Our target is a Knr4/Smi1-like domain-containing protein from Paenibacillus pini, possibly just one domain of it. The site brings together helices, strands and loops, with both nonpolar and charged side chains.

Here is the target sequence: MSNQIVQEASNLIQRIKDRYPAFQGRKATIEDIHQLQEQLKVKLPSWYLELYCSVPLIDAEFYFQEYEAEGDYDGKSCVMIGDIQSILDEGTNFAPGMFLKKEEFIYFATCSHGSGDPIFLNLNSLDEPSVYRVYHDDISMVKVSEKLSEFLNNAIP

And here is the starting design, a 78-residue minibinder: SFDYFDSLAAYLRDEERREAFLEEMYRRYEEFEERMERELAGLEGREREDAAFELRVKRLQDVYRYFQESLSEDEAAQ

Backbone model:
């Protein structure tokens, strides 16, 4: 039985390695996730533990087509997947994550070539998590993908 | 790049200030939970999901505005 999120993350890592052969990434340990759950005071779903413990997604950097290309502007935004410490810090010490309920929204990545806006997963979706960019200027939340698996599948190494 | 998170972290390093802020944040969370119960009553499925998301965004914006006001007052008192 395959987890679509884990499969798409694994496929993305392979695409990144094909383009950048020196990339390795990092996996979390189960203890890392247990400590994260304890410190955030949340229970994370089983697909989350599987994702971070089985796919070397931490430190991965990739693009997504956020805007239509126009002239010299390609419309792509770059993101970098946060490590476990970043997930904890964004949930406890920094806005907007410290203002969010951790069972509902969990930090995932940062826009790495620009504003530093965080990317959050909305865990309240009826299906799988949806993906949001939160703009620091006005704390607006903009959906960048209906499903995390689609976000990962459409990622551009 | 903007170091917005660094100034927020610096503001909240004072344990007493951080505790006071979190206490008020949780109080506002309770008010929004009551509001959510009322406004989501009778809604189901996607309609309920969409309405709940809107209310969660409003809750975030309310707490963030409170934080911004607190930061401005602290800066003025310096």
């Amino acid at each position: 039985m395959s987890n679509q999120i884990v499969q798409e993350a694994s496929n993305l890592i392979q695409r990144i390695k094909d383009r950048y052969p020196a990339f390795q990434g990092r996996k979390a340990t189960i203890e890392d996730i247990h400590q994260l759950q304890e410190q955030l005071k949340v229970k994370l779903p089983s697909w989350y533990l599987e994702l971070y413990c089985s796919v070397p997604l931490i430190d991965a950097e990739f693009y997504f087509q956020e805007y239509e290309a126009e002239g010299d502007y390609d419309g792509k935004s770059c993101v970098m997947i946060g490590d476990i410490q970043s997930i904890l810090d964004e949930g406890t010490n920094f806005a907007p994550g410290m203002f969010l309920k951790k069972e509902e929204f969990i930090y995932f990545a940062t826009c790495s070539h620009g504003s530093g806006d965080p990317i959050f997963l909305n865990l309240n979706s009826l299906d799988e998590p949806s993906v949001y960019r939160v703009y620091h200027d006005d704390i607006s939340m903009v959906k960048v993908s209906e499903k995390l698996s689609e976000f990962l599948n459409n990622a551009i190494p | 790049s903007f170091d917005y998170f660094d100034s927020l972290a610096a503001y909240l390093r004072d344990e007493e200030r951080r505790e006071a802020f979190l206490e008020e944040m949780y109080r506002r969370y309770e008010e929004f939970e009551e509001r959510m119960e009322r406004e989501l009553a009778g809604l189901e499925g996607r309609e309920r999901e969409d309405a709940a998301f809107e209310l969660r965004v409003k809750r975030l914006q309310d707490v963030y505005r409170y934080f911004q006001e607190s930061l401005s007052e602290d800066e003025a008192a310096q």

Every structure and every verdict on binding here is computed, not measured. Substitutions are always in the binder, and each trial is compared with the parent, the best design so far, which only an improvement replaces.

We begin with L12R/Y29H/R59Q, and this variant is predicted to be a weaker binder than its parent. It makes a loop leucine charged, shrinks an aromatic in helix 2 and removes a charge from helix 3. Neither design can be placed reliably on the target, so contacts offer no explanation.

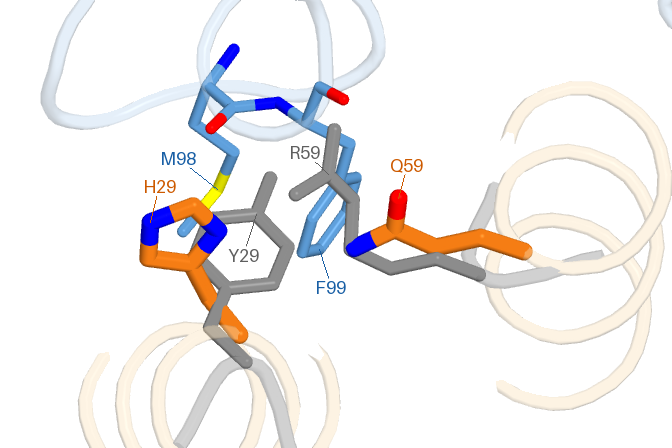
Y29H and R59Q with target M98 and F99, the old binder overlaid on the new pose; in the close-ups, old side chains are gray, new ones orange and target residues blue. Throughout, dashed lines are the polar contacts of just the one model drawn; the text goes by what most predictions agree on, which may be fewer bonds.

Next is F2D/L8P/V63L, and its predicted effect on binding is strongly favorable. A defined interface appears. P8, in helix 1, rests against target M98 and F99, while L63, in helix 3, also meets F99. D2, in a loop, makes no lasting contact. Covering that nonpolar patch plausibly helps, though the substitutions share the credit. This becomes the parent.

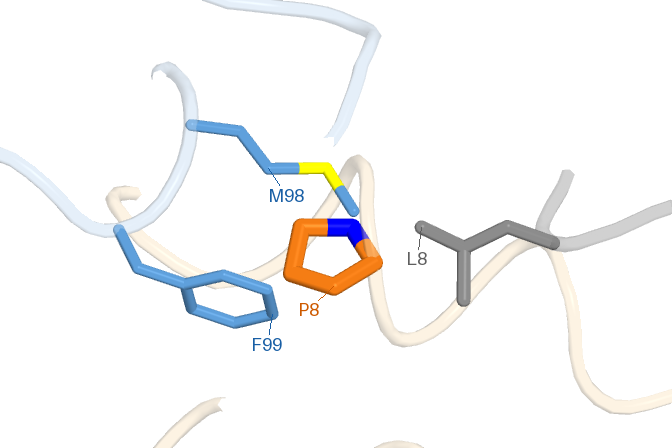
L8P with target M98 and F99, the old binder overlaid on the new pose.

For Y4T/R17S, the computed verdict is an improved binder. Loop residue Y4 gives up a hydrogen bond to the backbone of target L100, and threonine only grazes M98. Position 17, in helix 2, has no persistent contact either way. Elsewhere, binder R56 gains contact with target N124, so the benefit may be indirect. We carry both substitutions forward.

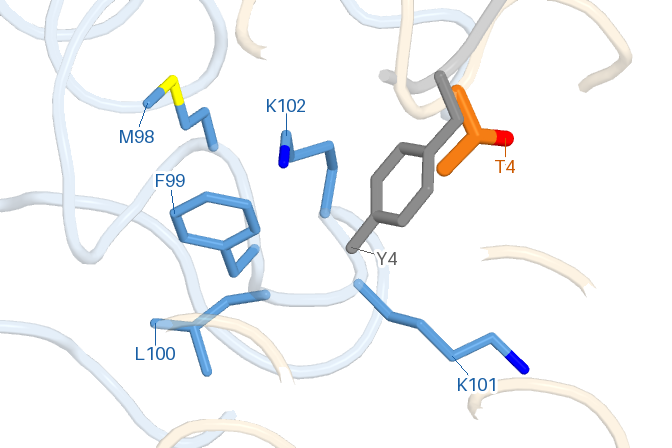
Y4T with target M98, F99, L100, K101 and K102.

The R59K variant is predicted to bind far more weakly than the parent. R59, in helix 3, forms a salt bridge with target E104, despite the like charge of nearby K101. Lysine keeps the charge, yet the pose becomes uncertain. Arginine's reach and its broad hydrogen-bonding tip probably matter.

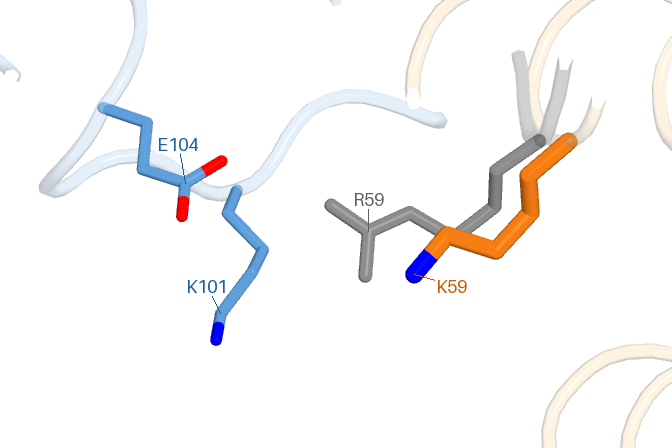
R59K with target K101 and E104.

The modelled effect of L63I is severely detrimental. Both residues lie against target F99, so the contacts do not account for it. Isoleucine branches close to the backbone and may sit less comfortably in helix 3.

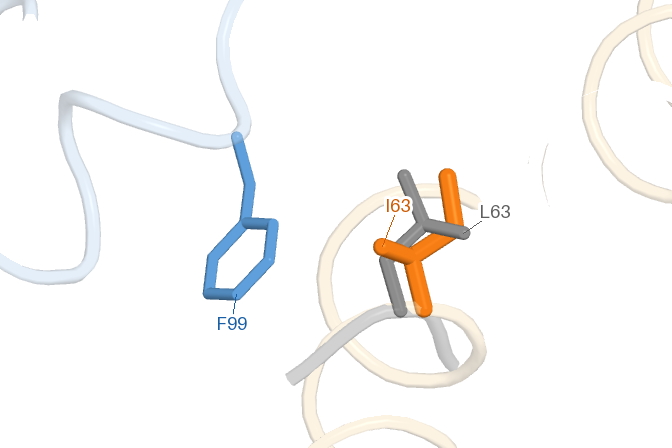
L63I with target F99.

With F5M/L60V/F67V, the prediction is a badly impaired binder. In the parent, loop residue F5 just brushes target F99. On helix 3, L60 contacts target P96, F99, L100, I139 and M141, and F67 covers M98 and F99. The variant has no dependable pose. Lost nonpolar packing could be responsible, but we cannot single out a position.

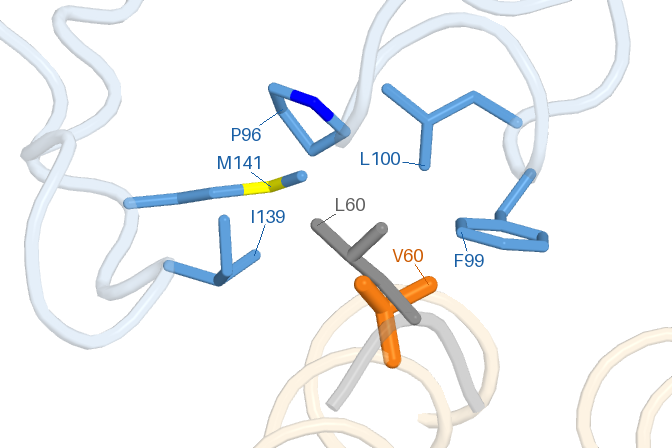
L60V with target P96, F99, L100, I139 and M141.

The S7T variant is expected to be a much weaker binder. In helix 1, serine hydrogen-bonds to the backbone of target T92, whereas threonine merely leans against that residue. Binder Y29 gains a hydrogen bond to target K101, and L63 leaves F99. The extra methyl group may keep the hydroxyl from its partner and shift the binder.

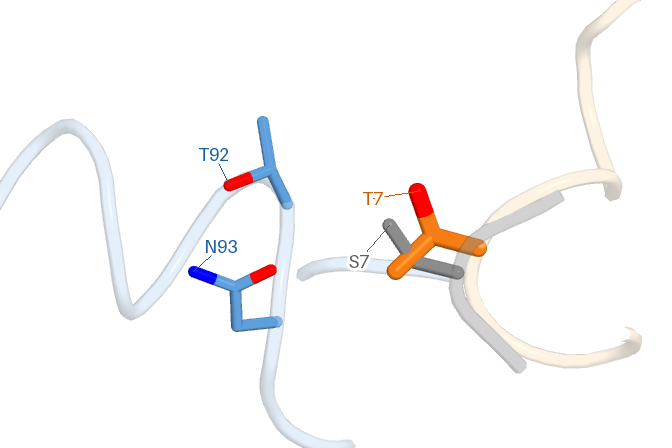
S7T with target T92 and N93.

The effect of F67L on predicted binding is strongly unfavorable. Replacing the ring that covers target M98 and F99 is enough to leave the pose unresolved. Leucine is nonpolar too, which suggests that this patch needs a broad, flat partner.

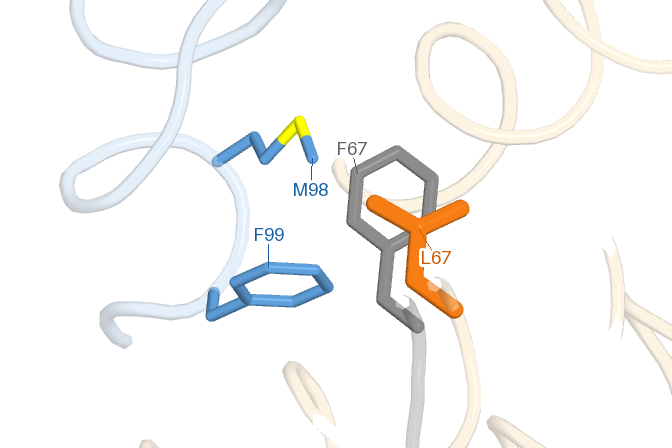
F67L with target M98 and F99.

For E33V/R56Y, the computed verdict is a greatly impaired binder. E33, in helix 2, pairs with target K101. R56, in helix 3, pairs with target E104 and lies along F105 and N124. Neither replacement can form a salt bridge, which may be why no convincing pose remains.

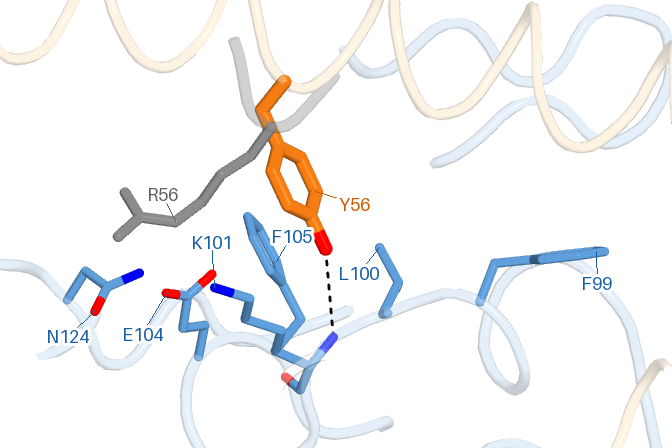
R56Y with target F99, L100, K101, E104, F105 and N124.

The L60A variant is predicted to be a stronger binder than the parent. Alanine keeps target F99 and I139 but gives up P96, L100 and M141. Binder Y64 now hydrogen-bonds to the backbone of target H136 and touches D138, while the E33 salt bridge and the L63 contact with F99 disappear. A small side chain that favors helices may let helix 3 settle differently. This is our new parent.

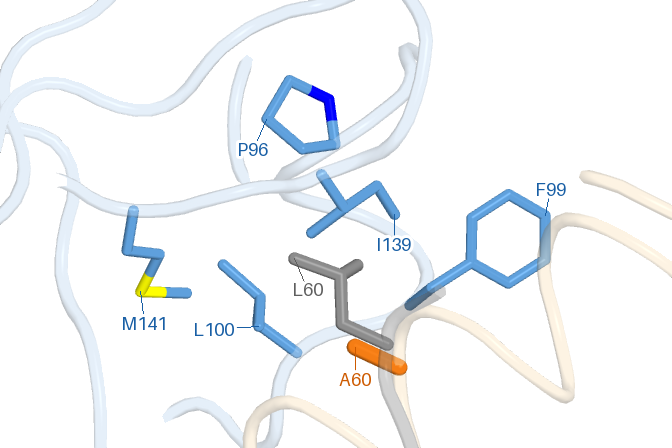
L60A with target P96, F99, L100, I139 and M141.

The predicted effect of E33L/R46W is detrimental. E33 by now only skims target K101, and leucine finds no regular partner. In helix 3, tryptophan turns R46's glancing touch on target L126 into fuller packing. That added contact is evidently not enough, and the cause of the decline is unclear.

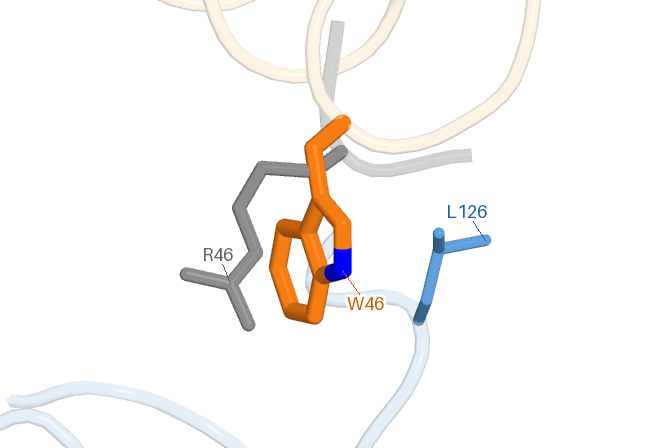
R46W with target L126.

With V57L/A60H, the prediction is a severely impaired binder. On helix 3, V57 meets target M141, and A60 meets F99 and I139. Both side chains grow, one turning polar, and the binder no longer docks with any certainty. Crowding against this nonpolar surface is a reasonable guess.

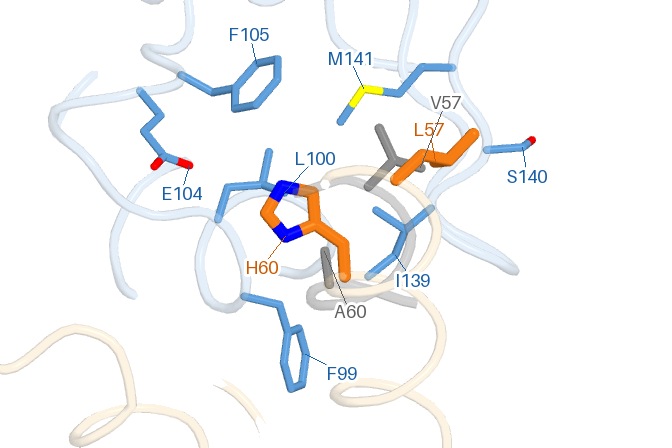
V57L and A60H with target F99, L100, E104, F105, I139, S140 and M141.

The D3P/R46W/Q61N variant is expected to bind far more weakly. Proline removes loop residue D3's salt bridge with target K41. Tryptophan, like R46, scarcely reaches target L126. In helix 3, asparagine preserves Q61's packing and backbone hydrogen bond with target I139. Binder S1 gains hydrogen bonds to target E103 and the backbone of K41. The lost salt bridge is one suspect, but it is not tested alone here.

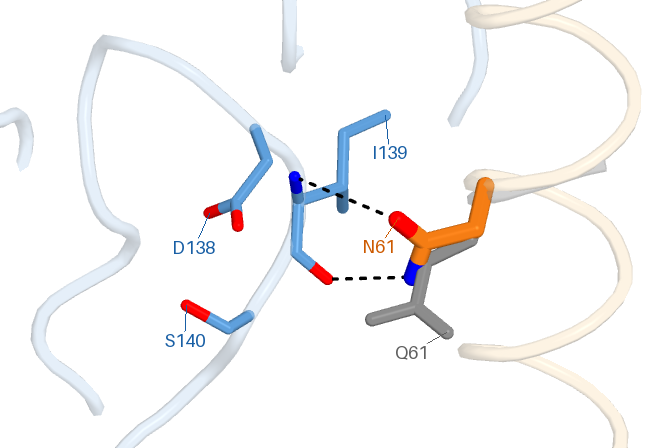
Q61N with target D138, I139 and S140.

The modelled effect of F67W on binding is roughly neutral. Tryptophan still covers target M98 and F99, binder L63 returns to F99, and Y64 adds contact with target D137. Since leucine fared so poorly here, an aromatic ring seems to be what counts. The parent keeps F67.

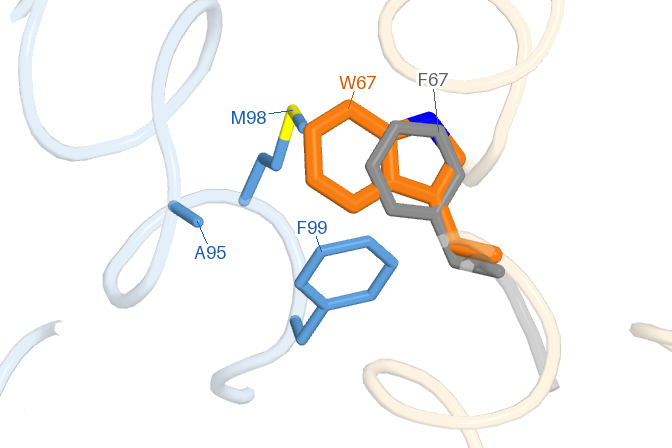
F67W with target A95, M98 and F99.

For E49Y/R56Y, the computed verdict is a heavily impaired binder. E49, in helix 3, touches target S125 and hydrogen-bonds to it and to the backbone of L126. R56 supplies its salt bridge with E104. With bulky, uncharged tyrosines in their place, the pose is unreliable. R56Y has now accompanied two large predicted losses, though always with another substitution.

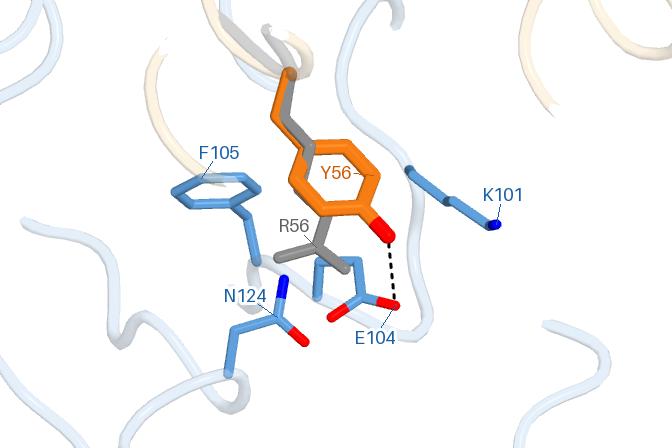
R56Y with target K101, E104, F105 and N124.

The D3E variant is predicted to bind about as well as the parent. The longer acid loses the salt bridge with target K41 and lightly brushes M98, L100, K101 and K102. That bridge therefore looks dispensable, which weakens it as the explanation for D3P/R46W/Q61N. The parent keeps D3.

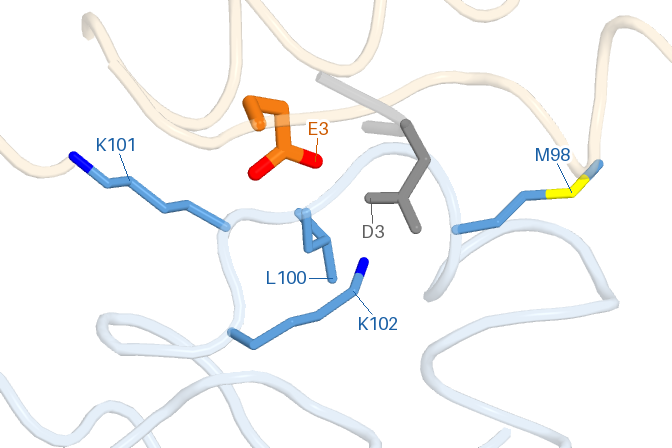
D3E with target M98, L100, K101 and K102, the old binder overlaid on the new pose.

The best design overall thus carries F2D/Y4T/L8P/R17S/L60A/V63L. It has a confidently modelled interface and is predicted to bind far better than the start.

Here is its sequence: SDDTFDSPAAYLRDEESREAFLEEMYRRYEEFEERMERELAGLEGREREDAAFELRVKRAQDLYRYFQESLSEDEAAQ

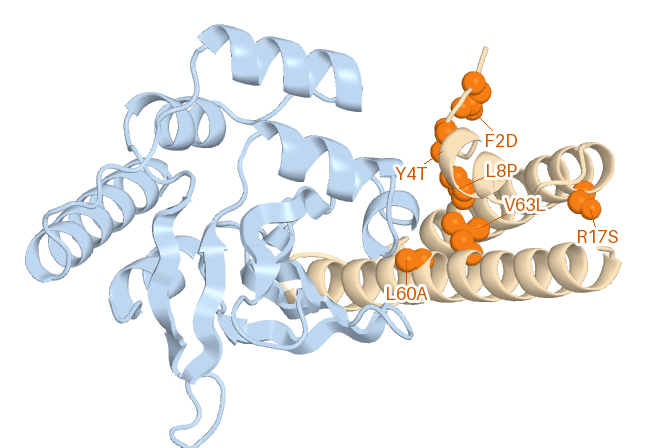
The final complex, with the target pale blue, the binder pale orange and side chains that differ from the start as orange spheres.

So what does this target want? The predictions favor nonpolar cover for its M98 and F99, supplied by binder P8, Y11, M25 and an aromatic ring at 67. Along helix 3, F53 meets target F105, Y132 and M141, V57 meets M141, and Y64 spans A95, F99, D138 and I139. At binder position 60, alanine is preferred to leucine.

Around that core, the predictions favor arginines at 56 and 59 facing target E104, serine at 7 for the backbone of T92, and glutamate at 49 for S125 and L126, although 49 and 56 were never changed alone. Binder Y11, Q61 and Y64 add hydrogen bonds to the target's backbone.

They argue against lysine at 59, threonine at 7, isoleucine at 63, leucine at 67, and enlarging 57 and 60 together. On this surface, even a conservative substitution can carry a large predicted cost.